Reshaping a minibinder against HPr

The target is the phosphocarrier protein HPr from Symmachiella: MSTPSACTREVTVNLENGLHMSPSAQLVQTAQAFGCDITIRKGDRTVDSKSMLDVLTLAAEKGTTLVLEANGDGAQEAIDALDQLFRTNFAAS

The starting design is an 81-residue minibinder: SSEEEFIDRFLSEGRSPEWLIRLLRVLREWAKEGKIIDEEDLKEIERLLKILEEADGNVPEEKIEEIVKAIKEILLKMFNQ

The predicted pose of the binder on its target:
């Protein structure tokens, strides 16, 4: 079996109040649209991106670097979607 | 509203006293850091925690519904920050 295809991406929190309630909800809702496993790592802590409670426990402040990792079908698309949230600073469309 | 629908789905994921305690503790930490919860909501969070922690896991479903409703009100306020 070849090495599983894992997609990772570093993102940075640029929100003045960090990953507070609204951006955390956007992150979770976006991740929930994909069937693959998606995790977020802050230092030594890794959480399930599809769990609102877990994401809130990150308490990621402005300037925090997070590592997104996705495994399974659609992993690249999931990473791209989440990366876009961080790049647009969770701006509502 | 989509925010209210998200909150309803989120709160339906875990209805156990243990899950609610974990959630309330996270919200309390947000309040302590002064992020988006006023003093009245902090007092409500602490009241709800006391009820759940003192019940030692023996919380009637009717009481769970009341606590979930109270938490929903707090979460709606946090989304409007």

The site on HPr is a largely hydrophobic patch formed by Met21, Ala25, Met52, Leu53 and Leu56, all on helices, with polar residues such as His20, Gln29 and Asp54 nearby. The binder covers it with helices 1, 2 and 4.

All structures and binding outcomes here come from modeling rather than measurement. Each variant is made from the current lead, and its substitutions carry forward only if it takes over that role.

What happens on changing tryptophan 19 to leucine and arginine 22 to leucine, both in helix 2?

Result: The variant is a far poorer predicted binder. Both original residues rest against HPr's Leu53, and Arg22 forms a salt bridge with HPr's Asp54, which leucine cannot do. The variant has no reliably modeled placement, so its contacts are unknown.

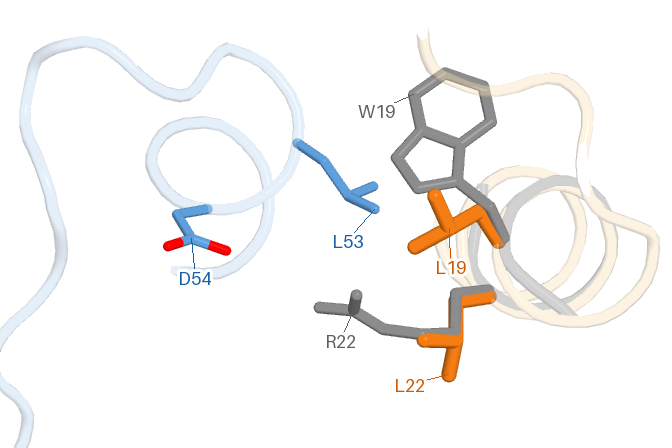
Tryptophan 19 and arginine 22 to leucine, overlaid on the earlier pose near HPr's Leu53 and Asp54, with old side chains gray, new ones orange and target residues blue. Dashes in these pictures mark polar contacts in a single prediction; the discussion ignores those that don't recur across predictions.

What about glutamate 33 to lysine in helix 2, with phenylalanine 79 to tryptophan in helix 4?

Result: Computed binding goes up, and this becomes the current lead. Glu33 has no steady partner, whereas the oppositely charged Lys33 pairs with HPr's Glu61. Trp79 keeps an aromatic ring against the target's Met21 and Ala25. Either substitution could supply the gain.

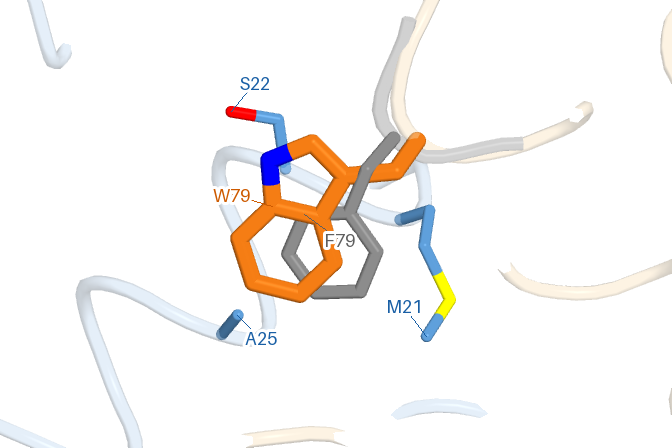
Phenylalanine 79 to tryptophan, beside HPr's Met21, Ser22 and Ala25.

How does phenylalanine 10 to asparagine in helix 1 fare with leucine 75 to tyrosine in helix 4?

Result: The pair is predicted to be very harmful. Phe10 lies against HPr's Met52 and Leu53, but the small, polar Asn10 only grazes Met52. Position 75 switches from the target's Met21 to Met52. Lost hydrophobic cover is a plausible cause.

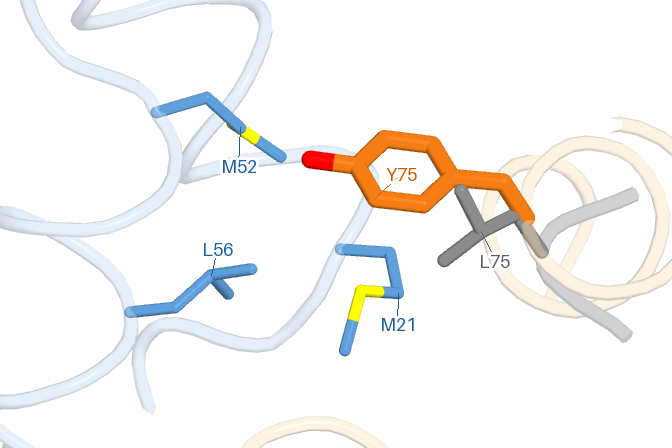
Leucine 75 to tyrosine, with HPr's Met21, Met52 and Leu56.

What follows from glutamate 13 to glutamine in helix 1 and tryptophan 30 to methionine in helix 2?

Result: Together they are predicted to be harmless, without a gain. Neither residue at 13 steadily touches the target. Met30 exchanges tryptophan's contacts with HPr's Leu19, His20 and Ala59 for Leu56, perhaps offsetting the loss of the binder's Lys33 salt bridge.

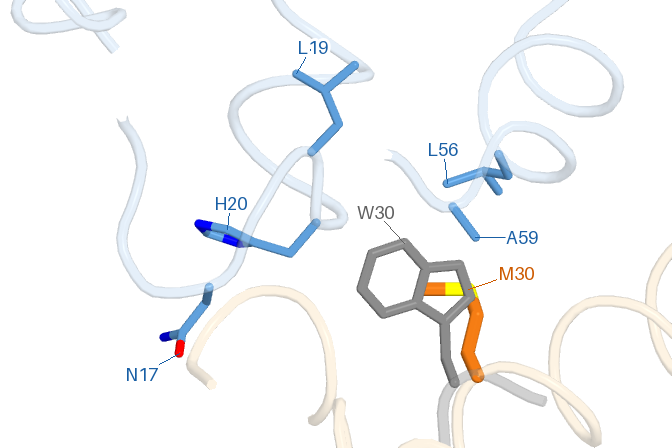
Tryptophan 30 to methionine, near HPr's Leu19, His20, Leu56 and Ala59.

How about phenylalanine 10 to methionine with leucine 75 to tryptophan?

Result: Computed binding goes down sharply. Met10 only brushes HPr's Gln32 and Met52, Trp75 shifts from the target's Met21 to Met52, and the binder's Trp19 leaves HPr's Leu53. Both substitutions remain hydrophobic, which suggests that shape matters too.

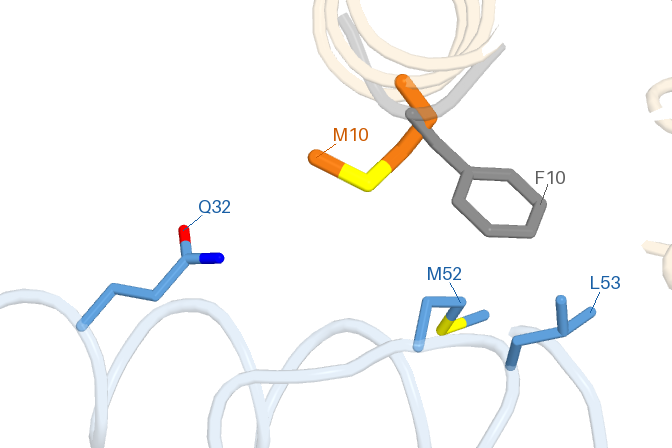
Phenylalanine 10 to methionine, with HPr's Gln32, Met52 and Leu53.

What comes of tryptophan 19 to glutamate and, in a loop, lysine 35 to histidine?

Result: This is computed to be unfavorable. Glu19 gives up the contact with HPr's Leu53. His35 hydrogen-bonds to the target's Glu61, but the binder's Lys33 loses its salt bridge there, so the new bond may be merely a trade.

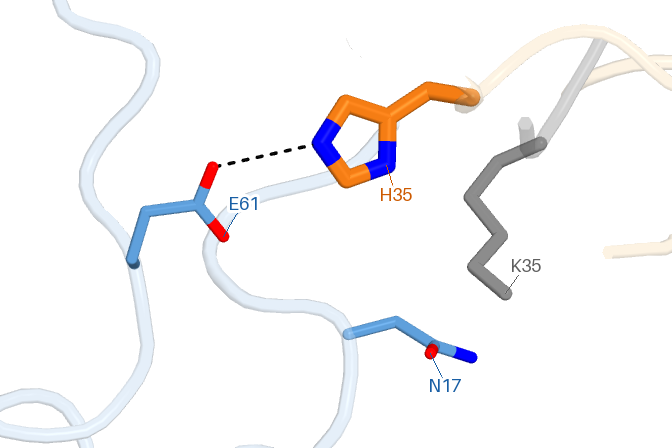
Lysine 35 to histidine, near HPr's Asn17 and Glu61.

What do phenylalanine 6 to aspartate and arginine 9 to asparagine do in helix 1?

Result: They give a better predicted binder, now the current lead. Phe6 leans on HPr's Ala25, Gln29 and Met52, whereas Asp6 hydrogen-bonds to Gln29. Asn9 has no steady contact. The binder's Phe10 now reaches HPr's Leu56, and its Glu13 engages the target's Ser51 and the Met52 backbone, although its Leu75 leaves HPr's Met21. Removing bulk may let helix 1 settle differently.

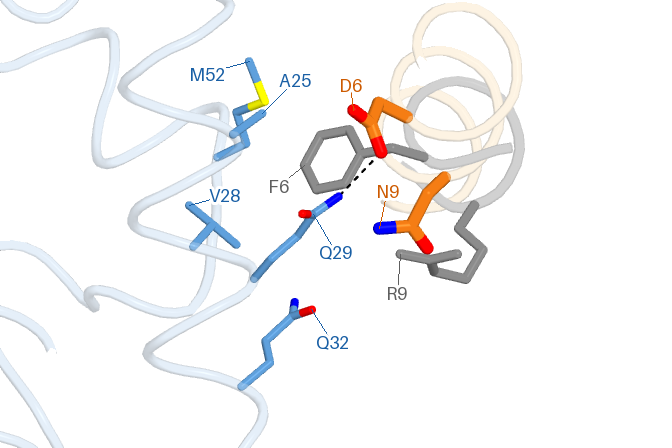
Phenylalanine 6 to aspartate and arginine 9 to asparagine, near HPr's Ala25, Gln29 and Met52.

What is the effect of leucine 23 to phenylalanine in helix 2?

Result: It is predicted to be very harmful. Phe23 keeps HPr's Leu53 and adds Met21, but the binder's Asp6, Phe10 and Glu13 all lose contacts. The larger ring may push helix 1 out of position.

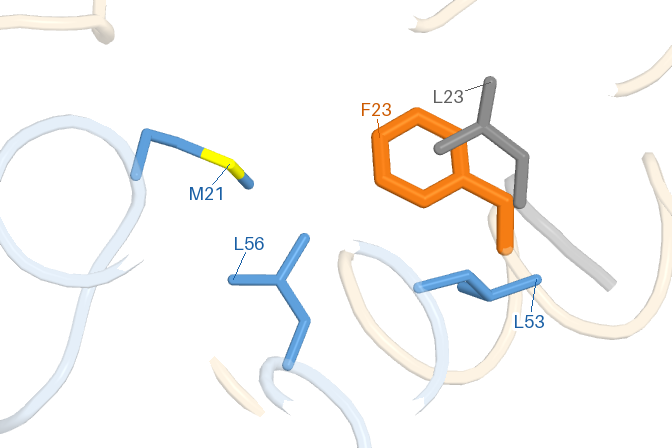
Leucine 23 to phenylalanine, among HPr's Met21, Leu53 and Leu56.

And glutamate 13 to methionine?

Result: Computed binding goes down steeply. Glu13 hydrogen-bonds to HPr's Ser51 and the backbone of Met52, while Met13, lacking the carboxylate, just skims the target's Gln32. The binder's Asp6, Phe10 and Val26 lose contacts too, suggesting that the glutamate anchors the pose.

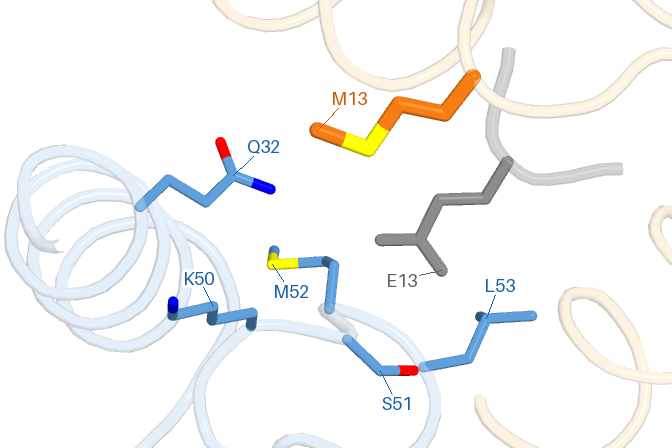
Glutamate 13 to methionine, with HPr's Gln32, Ser51 and Met52.

What about isoleucine 36 to asparagine, in a binder loop?

Result: It is predicted to be helpful and joins the current lead. Neither side chain steadily touches HPr, so the contacts at this position do not explain the gain.

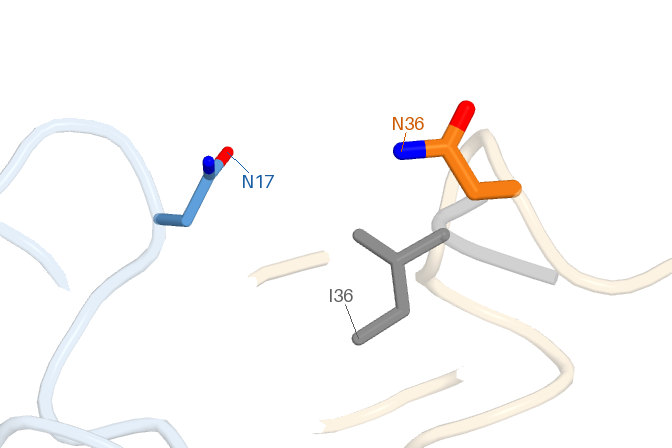
Isoleucine 36 to asparagine, with HPr's Asn17.

How does arginine 22 to lysine fare with methionine 78 to isoleucine in helix 4?

Result: The variant is a poorer predicted binder. Lys22 retains HPr's Leu53 and Asp54, and Ile78 still meets its Met21. The cost may lie elsewhere: among other shifts, the binder's Val26 leaves Leu53, and its Trp30 loses a hydrogen bond to the backbone of HPr's Leu56.

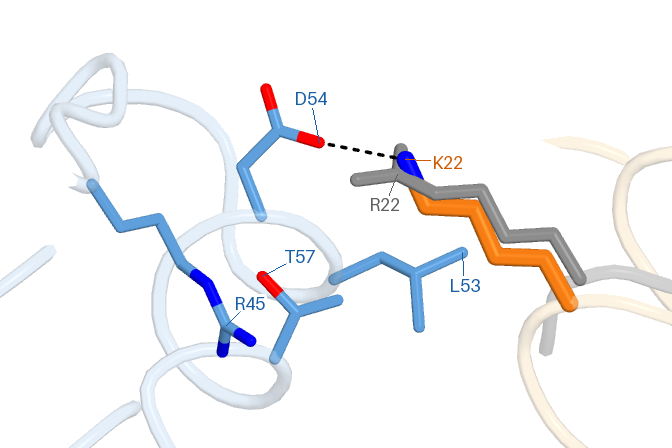
Arginine 22 to lysine, beside HPr's Leu53 and Asp54.

What happens with glutamate 13 to aspartate and, in helix 2, valine 26 to serine?

Result: The pair is computed to be highly unfavorable. Asp13 keeps the charge but appears too short to reach HPr's Ser51 and Met52. Val26 nestles against the target's Leu53 and Leu56, while polar Ser26 only grazes Leu56 and Thr57. Both losses may contribute.

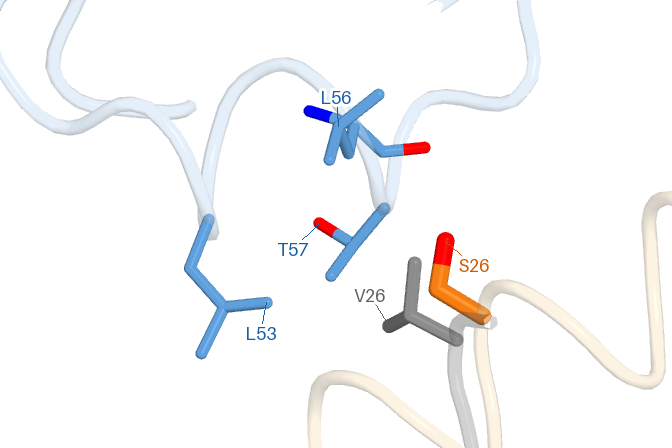
Valine 26 to serine, near HPr's Leu53, Leu56 and Thr57.

How about glutamate 29 to arginine in helix 2, with methionine 78 to aspartate?

Result: Computed binding goes down a long way. Arg29 gains contact with HPr's Ala59, but Asp78 scarcely reaches its Met21, and the binder's Trp30 loses both Met21 and its hydrogen bond. A carboxylate is probably a poor match for that nonpolar surface.

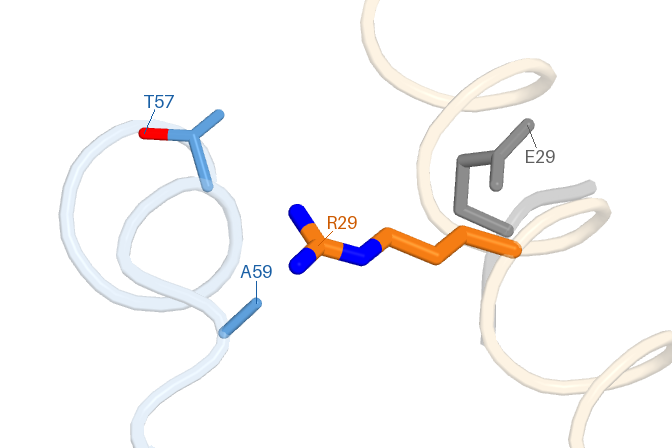
Glutamate 29 to arginine, beside HPr's Thr57 and Ala59.

What do serine 1 to threonine, at the binder's tip, and glutamate 13 to glutamine do?

Result: They make a far poorer predicted binder. Thr1 loses only a faint touch on HPr's Gln29, but Gln13 abandons the target's Ser51 and Met52, the likelier cause. Gln13 appears in a harmless pair earlier, at a stage when Glu13 has no such bonds to lose.

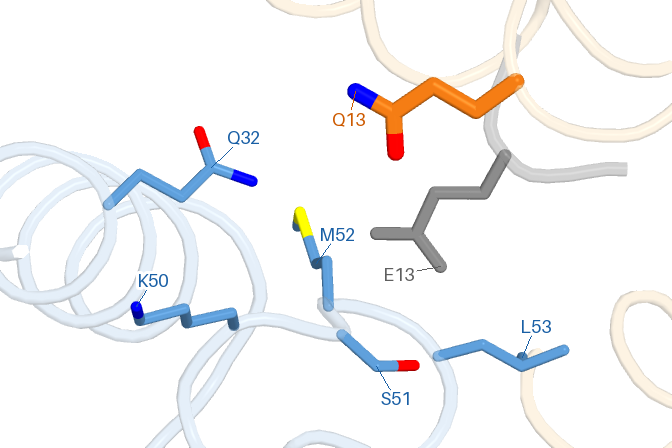
Glutamate 13 to glutamine, with HPr's Gln32, Ser51 and Met52.

What does methionine 78 to isoleucine do alone?

Result: It is computed to be unfavorable. Contact with HPr's Met21 persists, but the binder's Asp6 and Trp30 lose their hydrogen bonds and its Val26 again leaves HPr's Leu53. Branched isoleucine may fit less easily than flexible methionine.

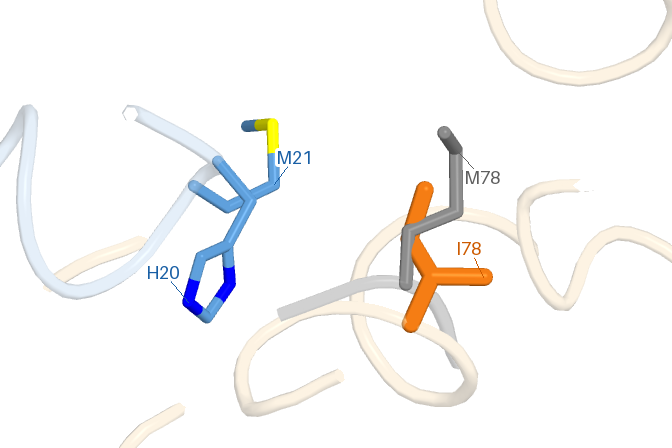
Methionine 78 to isoleucine, near HPr's His20 and Met21.

And phenylalanine 10 to tyrosine?

Result: The substitution is predicted to be very harmful. Tyr10 keeps HPr's Met52 and Leu53 but loses Leu56, and the binder's Asp6 releases HPr's Gln29. The added hydroxyl probably suits these nonpolar surroundings badly.

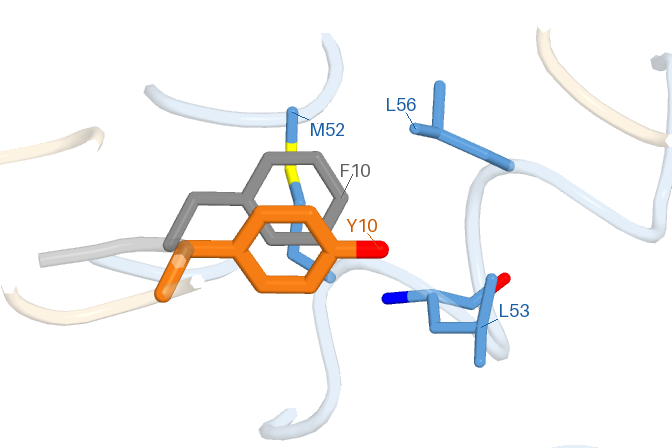
Phenylalanine 10 to tyrosine, among HPr's Met52, Leu53 and Leu56.

What follows from aspartate 6 to threonine with tryptophan 79 to phenylalanine?

Result: Computed binding goes down heavily. Thr6 lacks the hydrogen bond to HPr's Gln29. In the current lead, Trp79 also reaches the target's Met52 and makes a backbone hydrogen bond with its Ser22, and the smaller Phe79 does neither. The two effects cannot be separated.

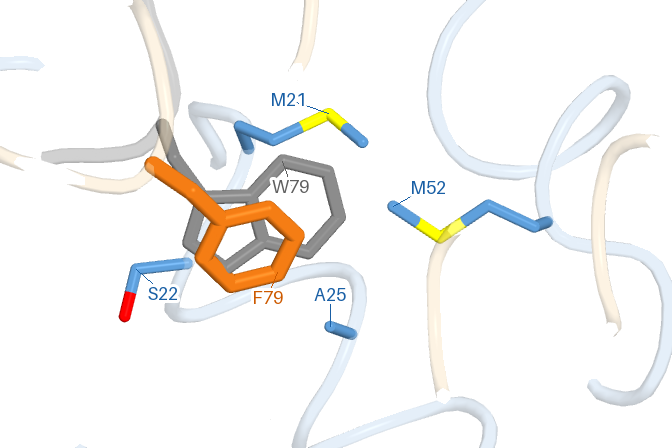
Tryptophan 79 to phenylalanine, with HPr's Met21, Ser22, Ala25 and Met52.

What about glutamate 18 to aspartate and tryptophan 30 to phenylalanine, both in helix 2?

Result: Computed binding is about unchanged, and the current lead stays. Position 18 has no steady partner either way. Phe30 loses HPr's Leu19, Ala59 and the backbone hydrogen bond, but still covers His20, Met21 and Leu56. A new backbone hydrogen bond from the binder's Gln81 to HPr's His20 may compensate.

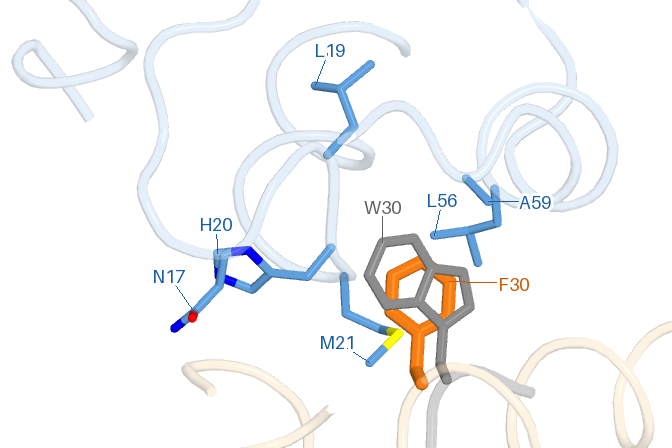
Tryptophan 30 to phenylalanine, near HPr's His20, Met21 and Leu56.

The best design overall, a far better predicted binder than the start, carries Asp6, Asn9, Lys33, Asn36 and Trp79: SSEEEDIDNFLSEGRSPEWLIRLLRVLREWAKKGKNIDEEDLKEIERLLKILEEADGNVPEEKIEEIVKAIKEILLKMWNQ

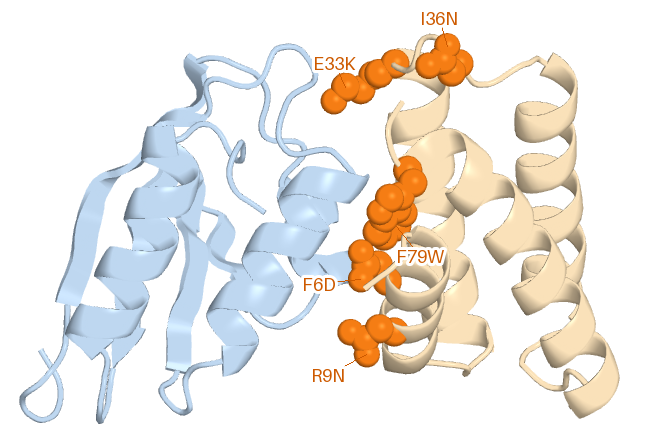
The final complex, with HPr pale blue, the binder pale orange and side chains that differ from the start as orange spheres.

The predictions favor closely fitted hydrophobic cover. On the binder, that means Phe10, Trp19, Leu23 and Val26 around HPr's Leu53, and Leu27, Met78 and Trp79 around its Met21. Binder position 30 seems more forgiving, accepting phenylalanine or methionine in paired substitutions.

Around this core, they favor polar partners with suitable reach and charge. The clearest is the binder's Glu13, once it engages HPr's Ser51 and the Met52 backbone. The binder's Asp6, Arg22 and Lys33 meet the target's Gln29, Asp54 and Glu61 respectively, though none is tested alone. Asparagine is favored over isoleucine at binder position 36, for unclear reasons.

The predictions argue against a hydroxyl on the binder's Phe10, a ring at 23 and isoleucine at 78. Paired substitutions also cast doubt on aromatics at 75 and on polar residues at 19, 26 or 78. A substitution that keeps or adds a local contact can still lower computed binding when contacts elsewhere give way.